# Designing a nanobody against a HicB antitoxin

The target was a HicB family antitoxin from a type II toxin-antitoxin system of Parahaliea. Its binding site combined strands bearing charged and aromatic side chains, a glycine-rich loop, an acidic loop and one face of a helix.

Target sequence: MIKMMEVNGFRATVDYDPDIEMFRGEFVGLNGGADFFSDSVKGLKREAERSLKEFIAVCEERGLPVKKDYSGRFNVRVDPQLHEEAVQVARAAGISLNKLVEKALEHELKDSA

Starting nanobody (VHH): QVQLQESGGGLVEAGGSLRLSCLGSGLISIFDSVGWFRQAPGKEREFVASIKRDGFYANYADSVKGRFTISRDNAKNTVYLQMSSLKPEDTAVYYCAGFRSGERSVWGQGTQVTVSS

Predicted structure:
Amino acid sequence: MIKMMEVNGFRATVDYDPDIEMFRGEFVGLNGGADFFSDSVKGLKREAERSLKEFIAVCEERGLPVKKDYSGRFNVRVDPQLHEEAVQVARAAGISLNKLVEKALEHELKDSA
Amino acid sequence: QVQLQESGGGLVEAGGSLRLSCLGSGLISIFDSVGWFRQAPGKEREFVASIKRDGFYANYADSVKGRFTISRDNAKNTVYLQMSSLKPEDTAVYYCAGFRSGERSVWGQGTQVTVSS
Repeated sequence: MIKMMEVNGFRATVDYDPDIEMFRGEFVGLNGGADFFSDSVKGLKREAERSLKEFIAVCEERGLPVKKDYSGRFNVRVDPQLHEEAVQVARAAGISLNKLVEKALEHELKDSA
Repeated sequence: QVQLQESGGGLVEAGGSLRLSCLGSGLISIFDSVGWFRQAPGKEREFVASIKRDGFYANYADSVKGRFTISRDNAKNTVYLQMSSLKPEDTAVYYCAGFRSGERSVWGQGTQVTVSS
């Protein structure tokens, strides 16, 4: 089960890896990748903070933005029947397909937080 | 099915240096990240260092920061751990592991590093 945690305004996914007997976290939304490892729940926040601080320092050294820039535009491929149903539901609700998808994503992300 | 194989371990005096290598039987770039872990006798396995696929950011345990450097050479399909200023507490079996979202981690068999005082 994937869990989310927040550190200083940045989000990370956390999962337990039984093969290494450690938790592995990975920040999302960064202009690059940063992960962290801890053998305990208590250590997760400390390791996440350390990893984030080091990533930010690398970005400053290289003159790069810390957060990934997202335009809000992306392409998806879904089952054709689901696509048809989404169009029908959006029309019945008086909203655009884009708005329907945005609402669905907001709902799913709220449940995953 | 990529397999990982470590090499470069051995006996070294305190203050010395070693370079470990992790070679993939197939493309090591399939892993989102590759990491080094170590286990001393009677102790729990601990994280040492990791590097992401693009090589942009490397992460280190506090105990090795400033002394160890992880790097990758995609042309040689290899991830390296350059160890310097070695201490007796660095004595352990060192394992290379590959991580891929949605898959179990892949492990090498380990290479022994022994640091004498």

Residues are numbered sequentially along each chain, without an antibody numbering scheme. All structures and outcomes here were predicted by computer, and none was tested experimentally. Each variant was made from, and compared with, the best design up to that point, called the parent sequence.

## CDR1 and CDR2 along the strands and helix

The first variant, V34T+Y57F+N59L+S101I, was a better predicted binder and became the parent sequence. In CDR2, Y57 had hydrogen-bonded to target S51 while lying against G33, A34, E54 and F55. Phenylalanine gave up the hydrogen bonding and the G33 contact but stayed against the rest. Binder N59 had bonded to the backbone of target D35, whereas leucine nestled against target F36 and S51.

Neither position 34 in CDR1 nor 101 in CDR3 made steady contact before or after. Elsewhere, binder D32 gained a salt bridge to target R24, and binder F56 reached target V58. Trading polar contacts for nonpolar packing may have helped, but this variant could not assign the credit to any one change.

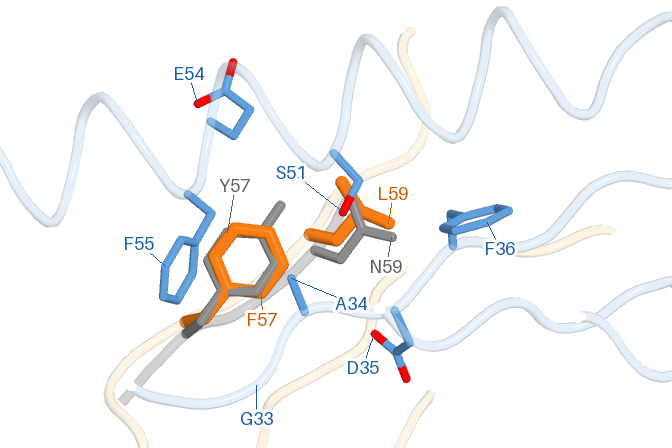
Y57F and N59L near target A34, D35, F36, S51, E54 and F55, with old side chains in gray, new ones in orange and target residues in blue. Each close-up shows one of several predicted models, with close polar atoms joined by dashes; the discussion ignores those that don't recur across predictions.

L59V was predicted to destabilize the complex severely. Leucine had spanned target F36 on the strand and S51 on the helix, and with valine the nanobody could not be placed reliably. Valine is also hydrophobic, but it is shorter and branches nearer the backbone, so it probably could not fill that space.

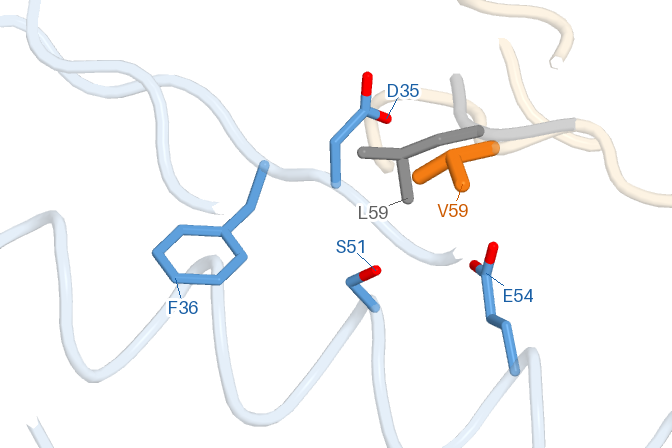
L59V beside target D35, F36, S51 and E54.

D32Q, in CDR1, gave a far poorer predicted binder. The aspartate had paired with target R24 while sitting near the like-charged E26, and the glutamine variant had no dependable binding arrangement. Neutralizing the side chain should remove both an attraction and a repulsion, so these contacts did not readily explain so large a loss.

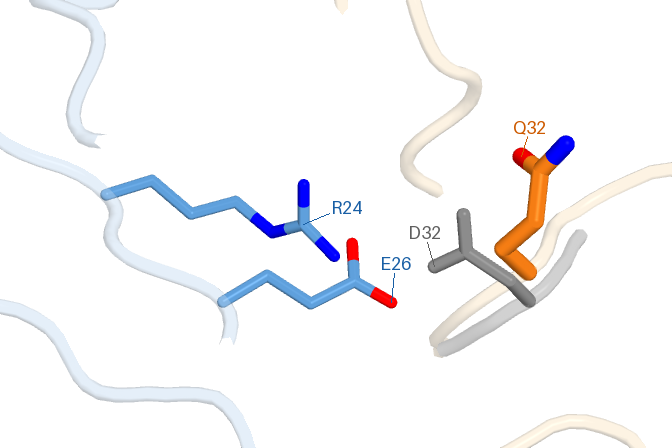
D32Q with target R24 and E26.

With S50Y, in CDR2, the predicted stability of the complex was essentially unchanged, and the parent sequence was kept. Serine had only grazed target D35 and F37, whereas tyrosine rested on both and bonded to the D35 backbone. Among the shifts around it, binder K52 gained a salt bridge to target D35, while binder D32 lost its bridge and binder L59 left target F36. The gains and losses may have cancelled.

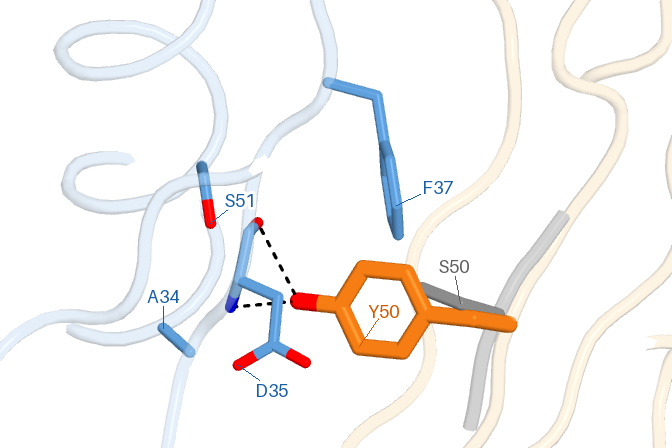
S50Y among target A34, D35, F37 and S51.

A much poorer predicted binder came from F56D. This CDR2 phenylalanine had covered target F55, V58, C59, R62 and L64, a largely hydrophobic patch at the end of the helix. With aspartate, no trustworthy model of the complex emerged. A short, charged side chain presumably could neither cover that surface nor shed its water cheaply, even with target R62 nearby.

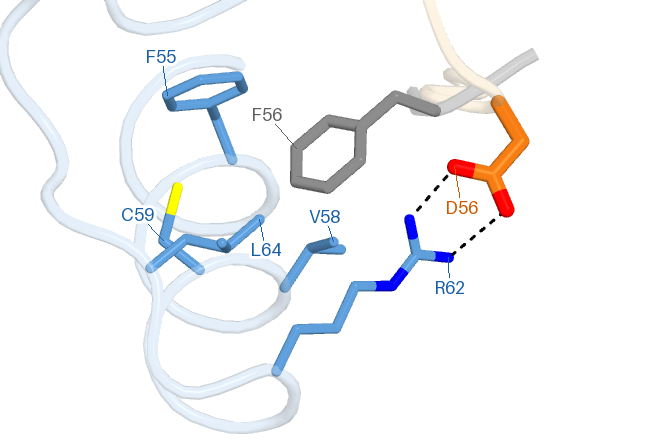
F56D against target F55, V58, C59, R62 and L64.

S33R+S50G+K52R+S105D was predicted to destabilize the complex greatly, leaving its geometry uncertain. In the parent sequence, binder S33 had hydrogen-bonded to target D35, and binder S50 had brushed D35 and F37 of the target. Binder K52 had formed a salt bridge with target E26, and S105 in CDR3 had bonded to target D17. The arginines may have crowded the strands, or the new aspartate may have repelled D17, but their effects could not be separated.

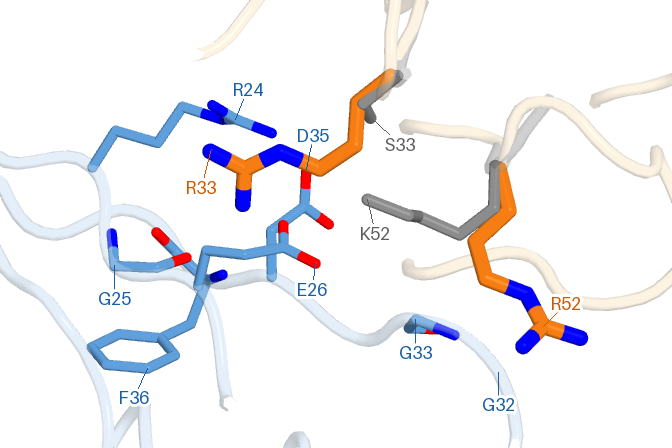
K52R and S33R, with the variant laid onto the parent's pose, near target R24, E26, G33 and D35.

F57M made a poorer predicted binder. Methionine touched target A34, S51, E54 and F55 just as phenylalanine had, although binder D32 lost its salt bridge and binder F56 lost target R62. A flat, rigid ring may fit between loop and helix better than a flexible chain with the same neighbours.

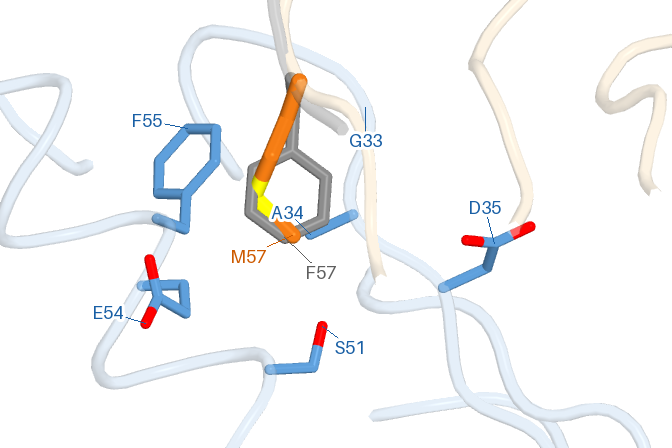
F57M amid target A34, S51, E54 and F55.

The CDR2 change D54N was predicted to destabilize the complex. Aspartate had made no lasting target contact, and asparagine merely skimmed target G32. The bridge from binder D32 to target R24 disappeared, but it had also done so with S50Y at no net cost, so the contacts left this result unexplained.

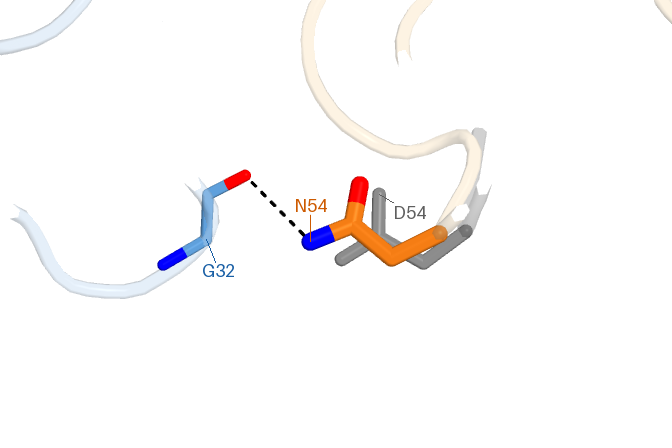
D54N next to target G32.

## The strand face around target R24 and its neighbouring patches

F99N, in CDR3, was a far poorer predicted binder. Phenylalanine had lain against target R24 and F37, and the asparagine variant settled into no credible position. An aromatic ring can pack against both another ring and the flat end of an arginine, a role that a small polar amide probably could not fill.

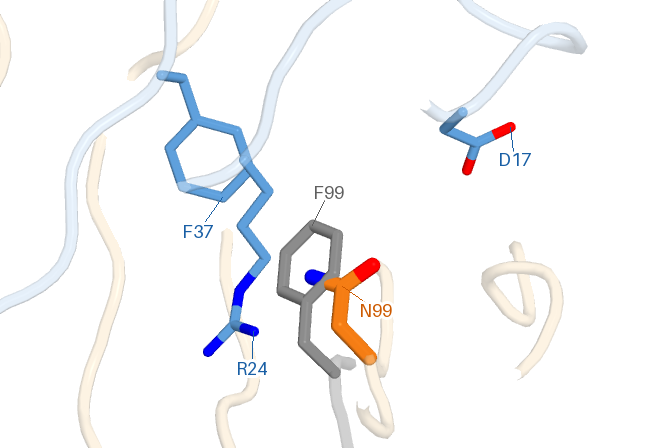
F99N near target D17, R24 and F37.

The combination D32L+F56Q+L59V+F99L was predicted to destabilize the complex heavily, and no reliable interface remained to inspect. It replaced the binder's salt-bridge partner for target R24, the ring on the helix patch, the leucine against target F36 and the ring against target F37. L59V had been very damaging alone, so the result said little about the other changes.

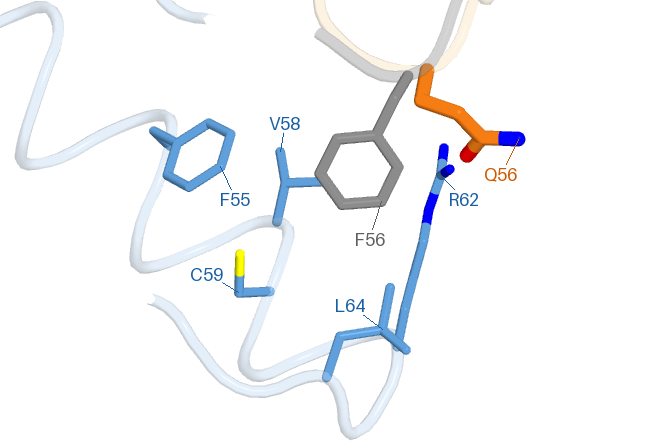
F56Q, with the variant superimposed on the parent's pose, beside target F55, V58, C59, R62 and L64.

## CDR2 at the glycine-rich loop

K52S was predicted to stabilize the complex and was carried forward. Lysine had formed a salt bridge with target E26, but it had also held its positive charge close to target R24. Serine kept only the contact with target G33.

Binder S33 now bonded to target R24, and binder I101 reached target T13. On the other hand, binder D32 lost its bridge, binder F57 left target S51, and binder K65 approached the like-charged target R50. Relief of the repulsion at R24 may have outweighed these costs, since the worth of a salt bridge depends on the charges around it.

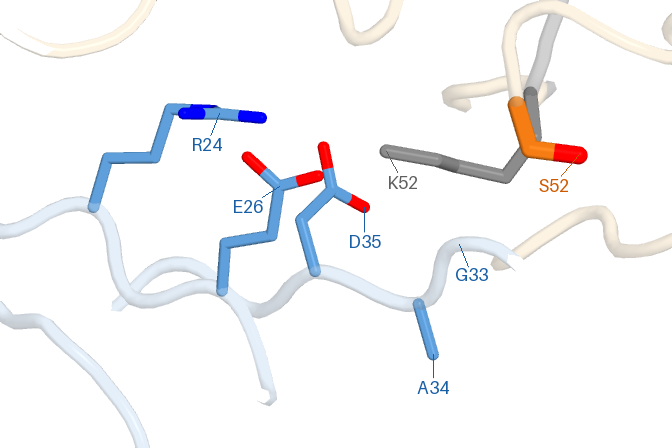
K52S with target R24, E26, G33, A34 and D35.

Restoring the original tyrosine with F57Y produced a far poorer predicted binder. The ring kept its contacts with target A34, E54 and F55 and added a hydrogen bond to S51, so the contacts alone did not explain the loss. Burying the hydroxyl may have cost more than the bond repaid. Here the preference for phenylalanine was seen in isolation, at least in this parent sequence.

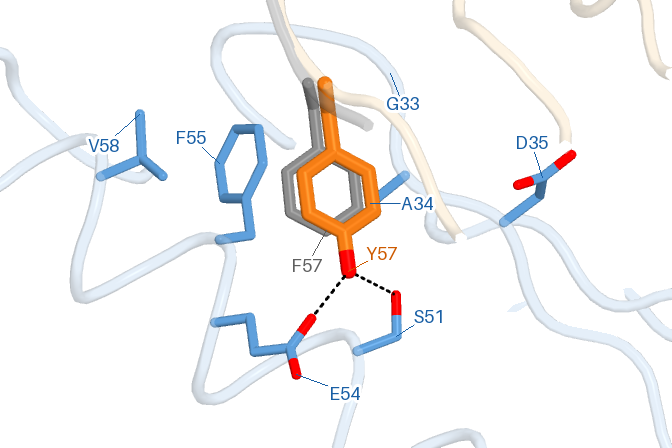
F57Y among target A34, S51, E54, F55 and V58.

F57L was predicted to destabilize the complex. Leucine still met target A34, E54 and F55, but binder F56 lost target R62 and picked up G32, while binder D54 bonded to the backbone of target G33. Together with methionine and tyrosine, this suggested that the site preferred an aromatic ring without a polar tip.

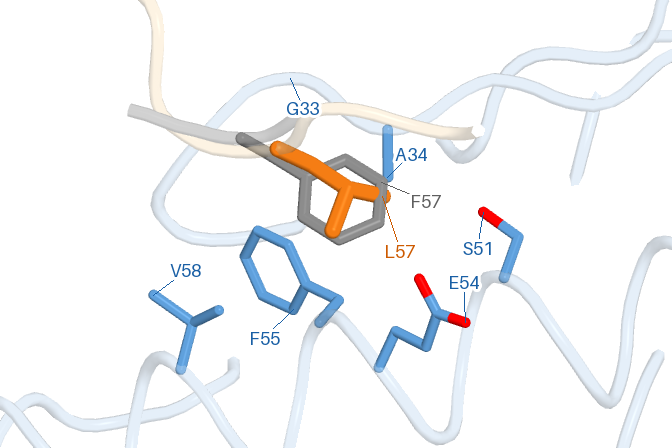
F57L near target G33, A34, E54 and F55.

S52M yielded a better predicted binder, which became the parent sequence. Where serine had touched only target G33, methionine stretched across E26, G33, A34 and D35, although framework F37 of the binder lost target I20. Methionine is nearly as long as lysine but neutral, so it plausibly filled the space without bringing a positive charge back beside target R24.

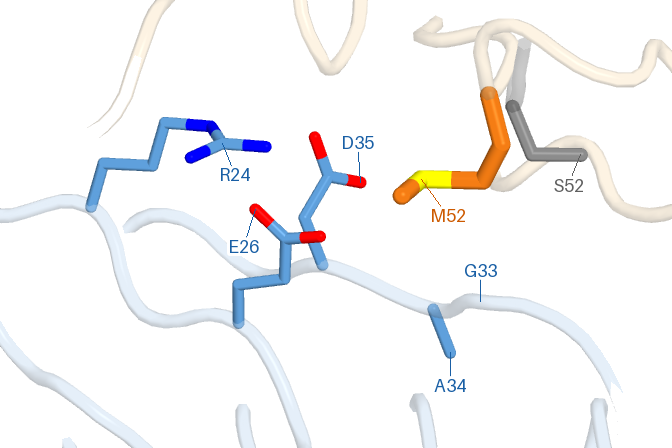
S52M alongside target R24, E26, G33, A34 and D35.

## Across target R24, D35 and F37

F99M was a poorer predicted binder. Methionine retained target R24 and F37 and added I20, and the binder's framework gained contacts with target I20 and M22. However, binder S33 lost its hydrogen bond to target R24. Touching more residues apparently did not make up for the shape of the ring.

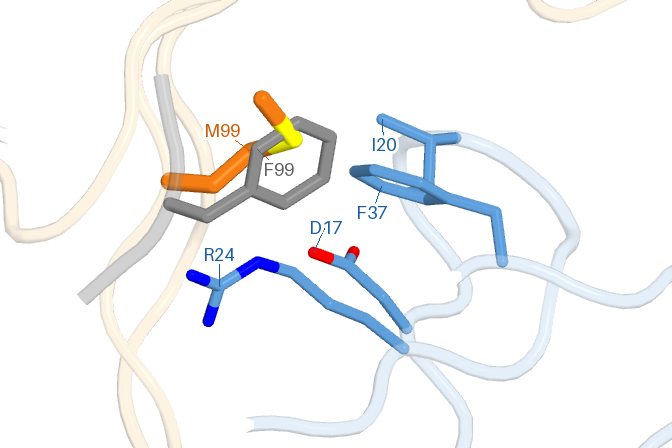
F99M with target D17, I20, R24 and F37.

In CDR1, S33D was predicted to destabilize the complex. Serine had hydrogen-bonded to both R24 and D35 of the target. Aspartate formed a salt bridge with R24 but pressed its charge against D35, while binder F57 exchanged target V58 for G33. A hydroxyl, which can both donate and accept hydrogen bonds, seemed better suited to a position between opposite charges.

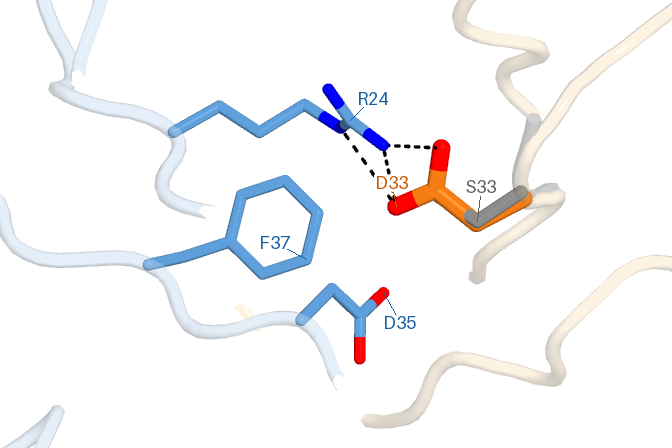
S33D beside target R24, D35 and F37.

S50D gave a poorer predicted binder. In this parent sequence the serine hydrogen-bonded to target D35, and aspartate replaced that bond with a close approach of like charges. It did touch target F37, and binder D54 and G102 gained hydrogen bonds, though binder F57 lost target V58. Since the bulkier tyrosine had been tolerated in an earlier parent, charge was a likelier cause than size.

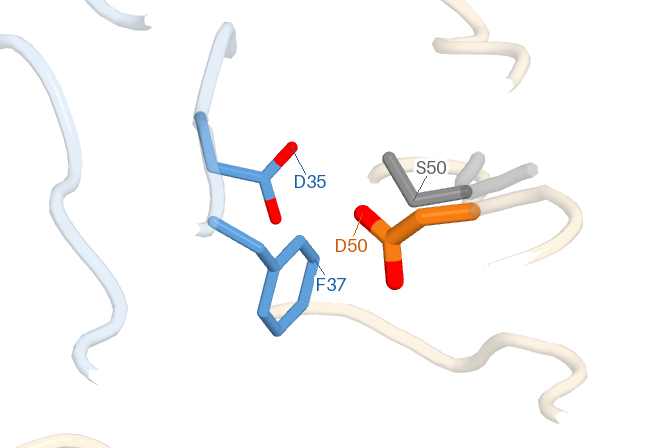
S50D next to target D35 and F37.

F99E was predicted to destabilize the complex sharply. Glutamate stayed against target R24 but lost target F37 and came near the acidic D17. Binder I101 also left target T13, and new contacts elsewhere with target D19 and I20 did not compensate. The change probably combined lost aromatic packing with electrostatic repulsion.

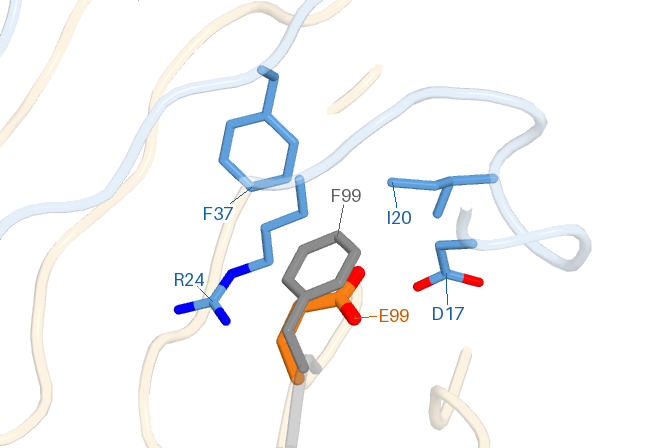
F99E among target D17, I20, R24 and F37.

F99L, now made alone, was a poorer predicted binder. Like methionine, leucine kept target R24 and F37 and added I20, while binder S33 lost its bond to R24. The framework gained contacts, but binder F57 and L59 lost target V58 and F36, respectively. At position 99, nonpolar replacements had cost less than polar ones, suggesting that both hydrophobicity and the ring itself mattered.

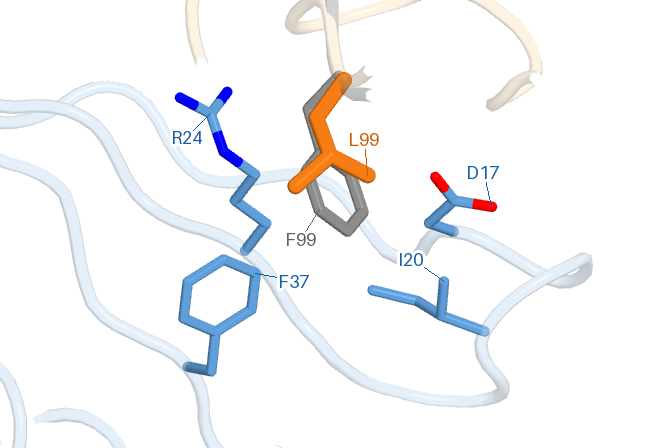
F99L near target D17, I20, R24 and F37.

## The interface as a whole

The best design was the S52M variant, which differed from the start by V34T+K52M+Y57F+N59L+S101I. It was a far better predicted binder than the starting nanobody, although its interface was modelled with only moderate confidence.

Final sequence: QVQLQESGGGLVEAGGSLRLSCLGSGLISIFDSTGWFRQAPGKEREFVASIMRDGFFALYADSVKGRFTISRDNAKNTVYLQMSSLKPEDTAVYYCAGFRIGERSVWGQGTQVTVSS

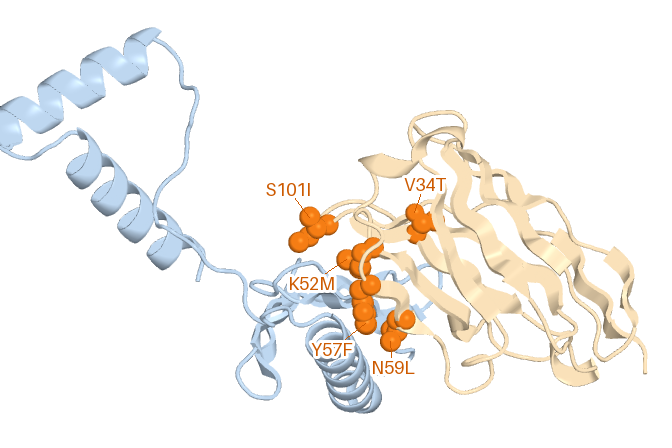
The whole final complex, with the target in pale blue, the binder in pale orange and the side chains that differ from the start as orange spheres.

The predictions favored a binder whose CDR2 laid well-fitting nonpolar side chains across the target's loop, strand and helix. Binder F56 covered the patch around target F55 and V58, and binder F57 sat between target A34 and the helix. Binder L59 reached target F36, while the long, neutral M52 lay along target G33 to D35. In CDR3, phenylalanine at 99, against target R24 and F37, was preferred to every replacement tried.

Around that core, the predictions favored serine at binder 33 between target R24 and D35, an uncharged residue at binder 50 and, for less clear reasons, the binder's aspartates at 32 and 54. Salt bridges from binder D62, K65 and R104 to target R50, E54 and D19, respectively, completed the modelled interface but were never varied. The changes to avoid were acids facing target D35, D17 or the helix patch, lysine at binder 52 beside target R24, the shorter valine at binder 59, a hydroxyl on the ring at binder 57, and removal of the binder's rings at 56, 57 or 99.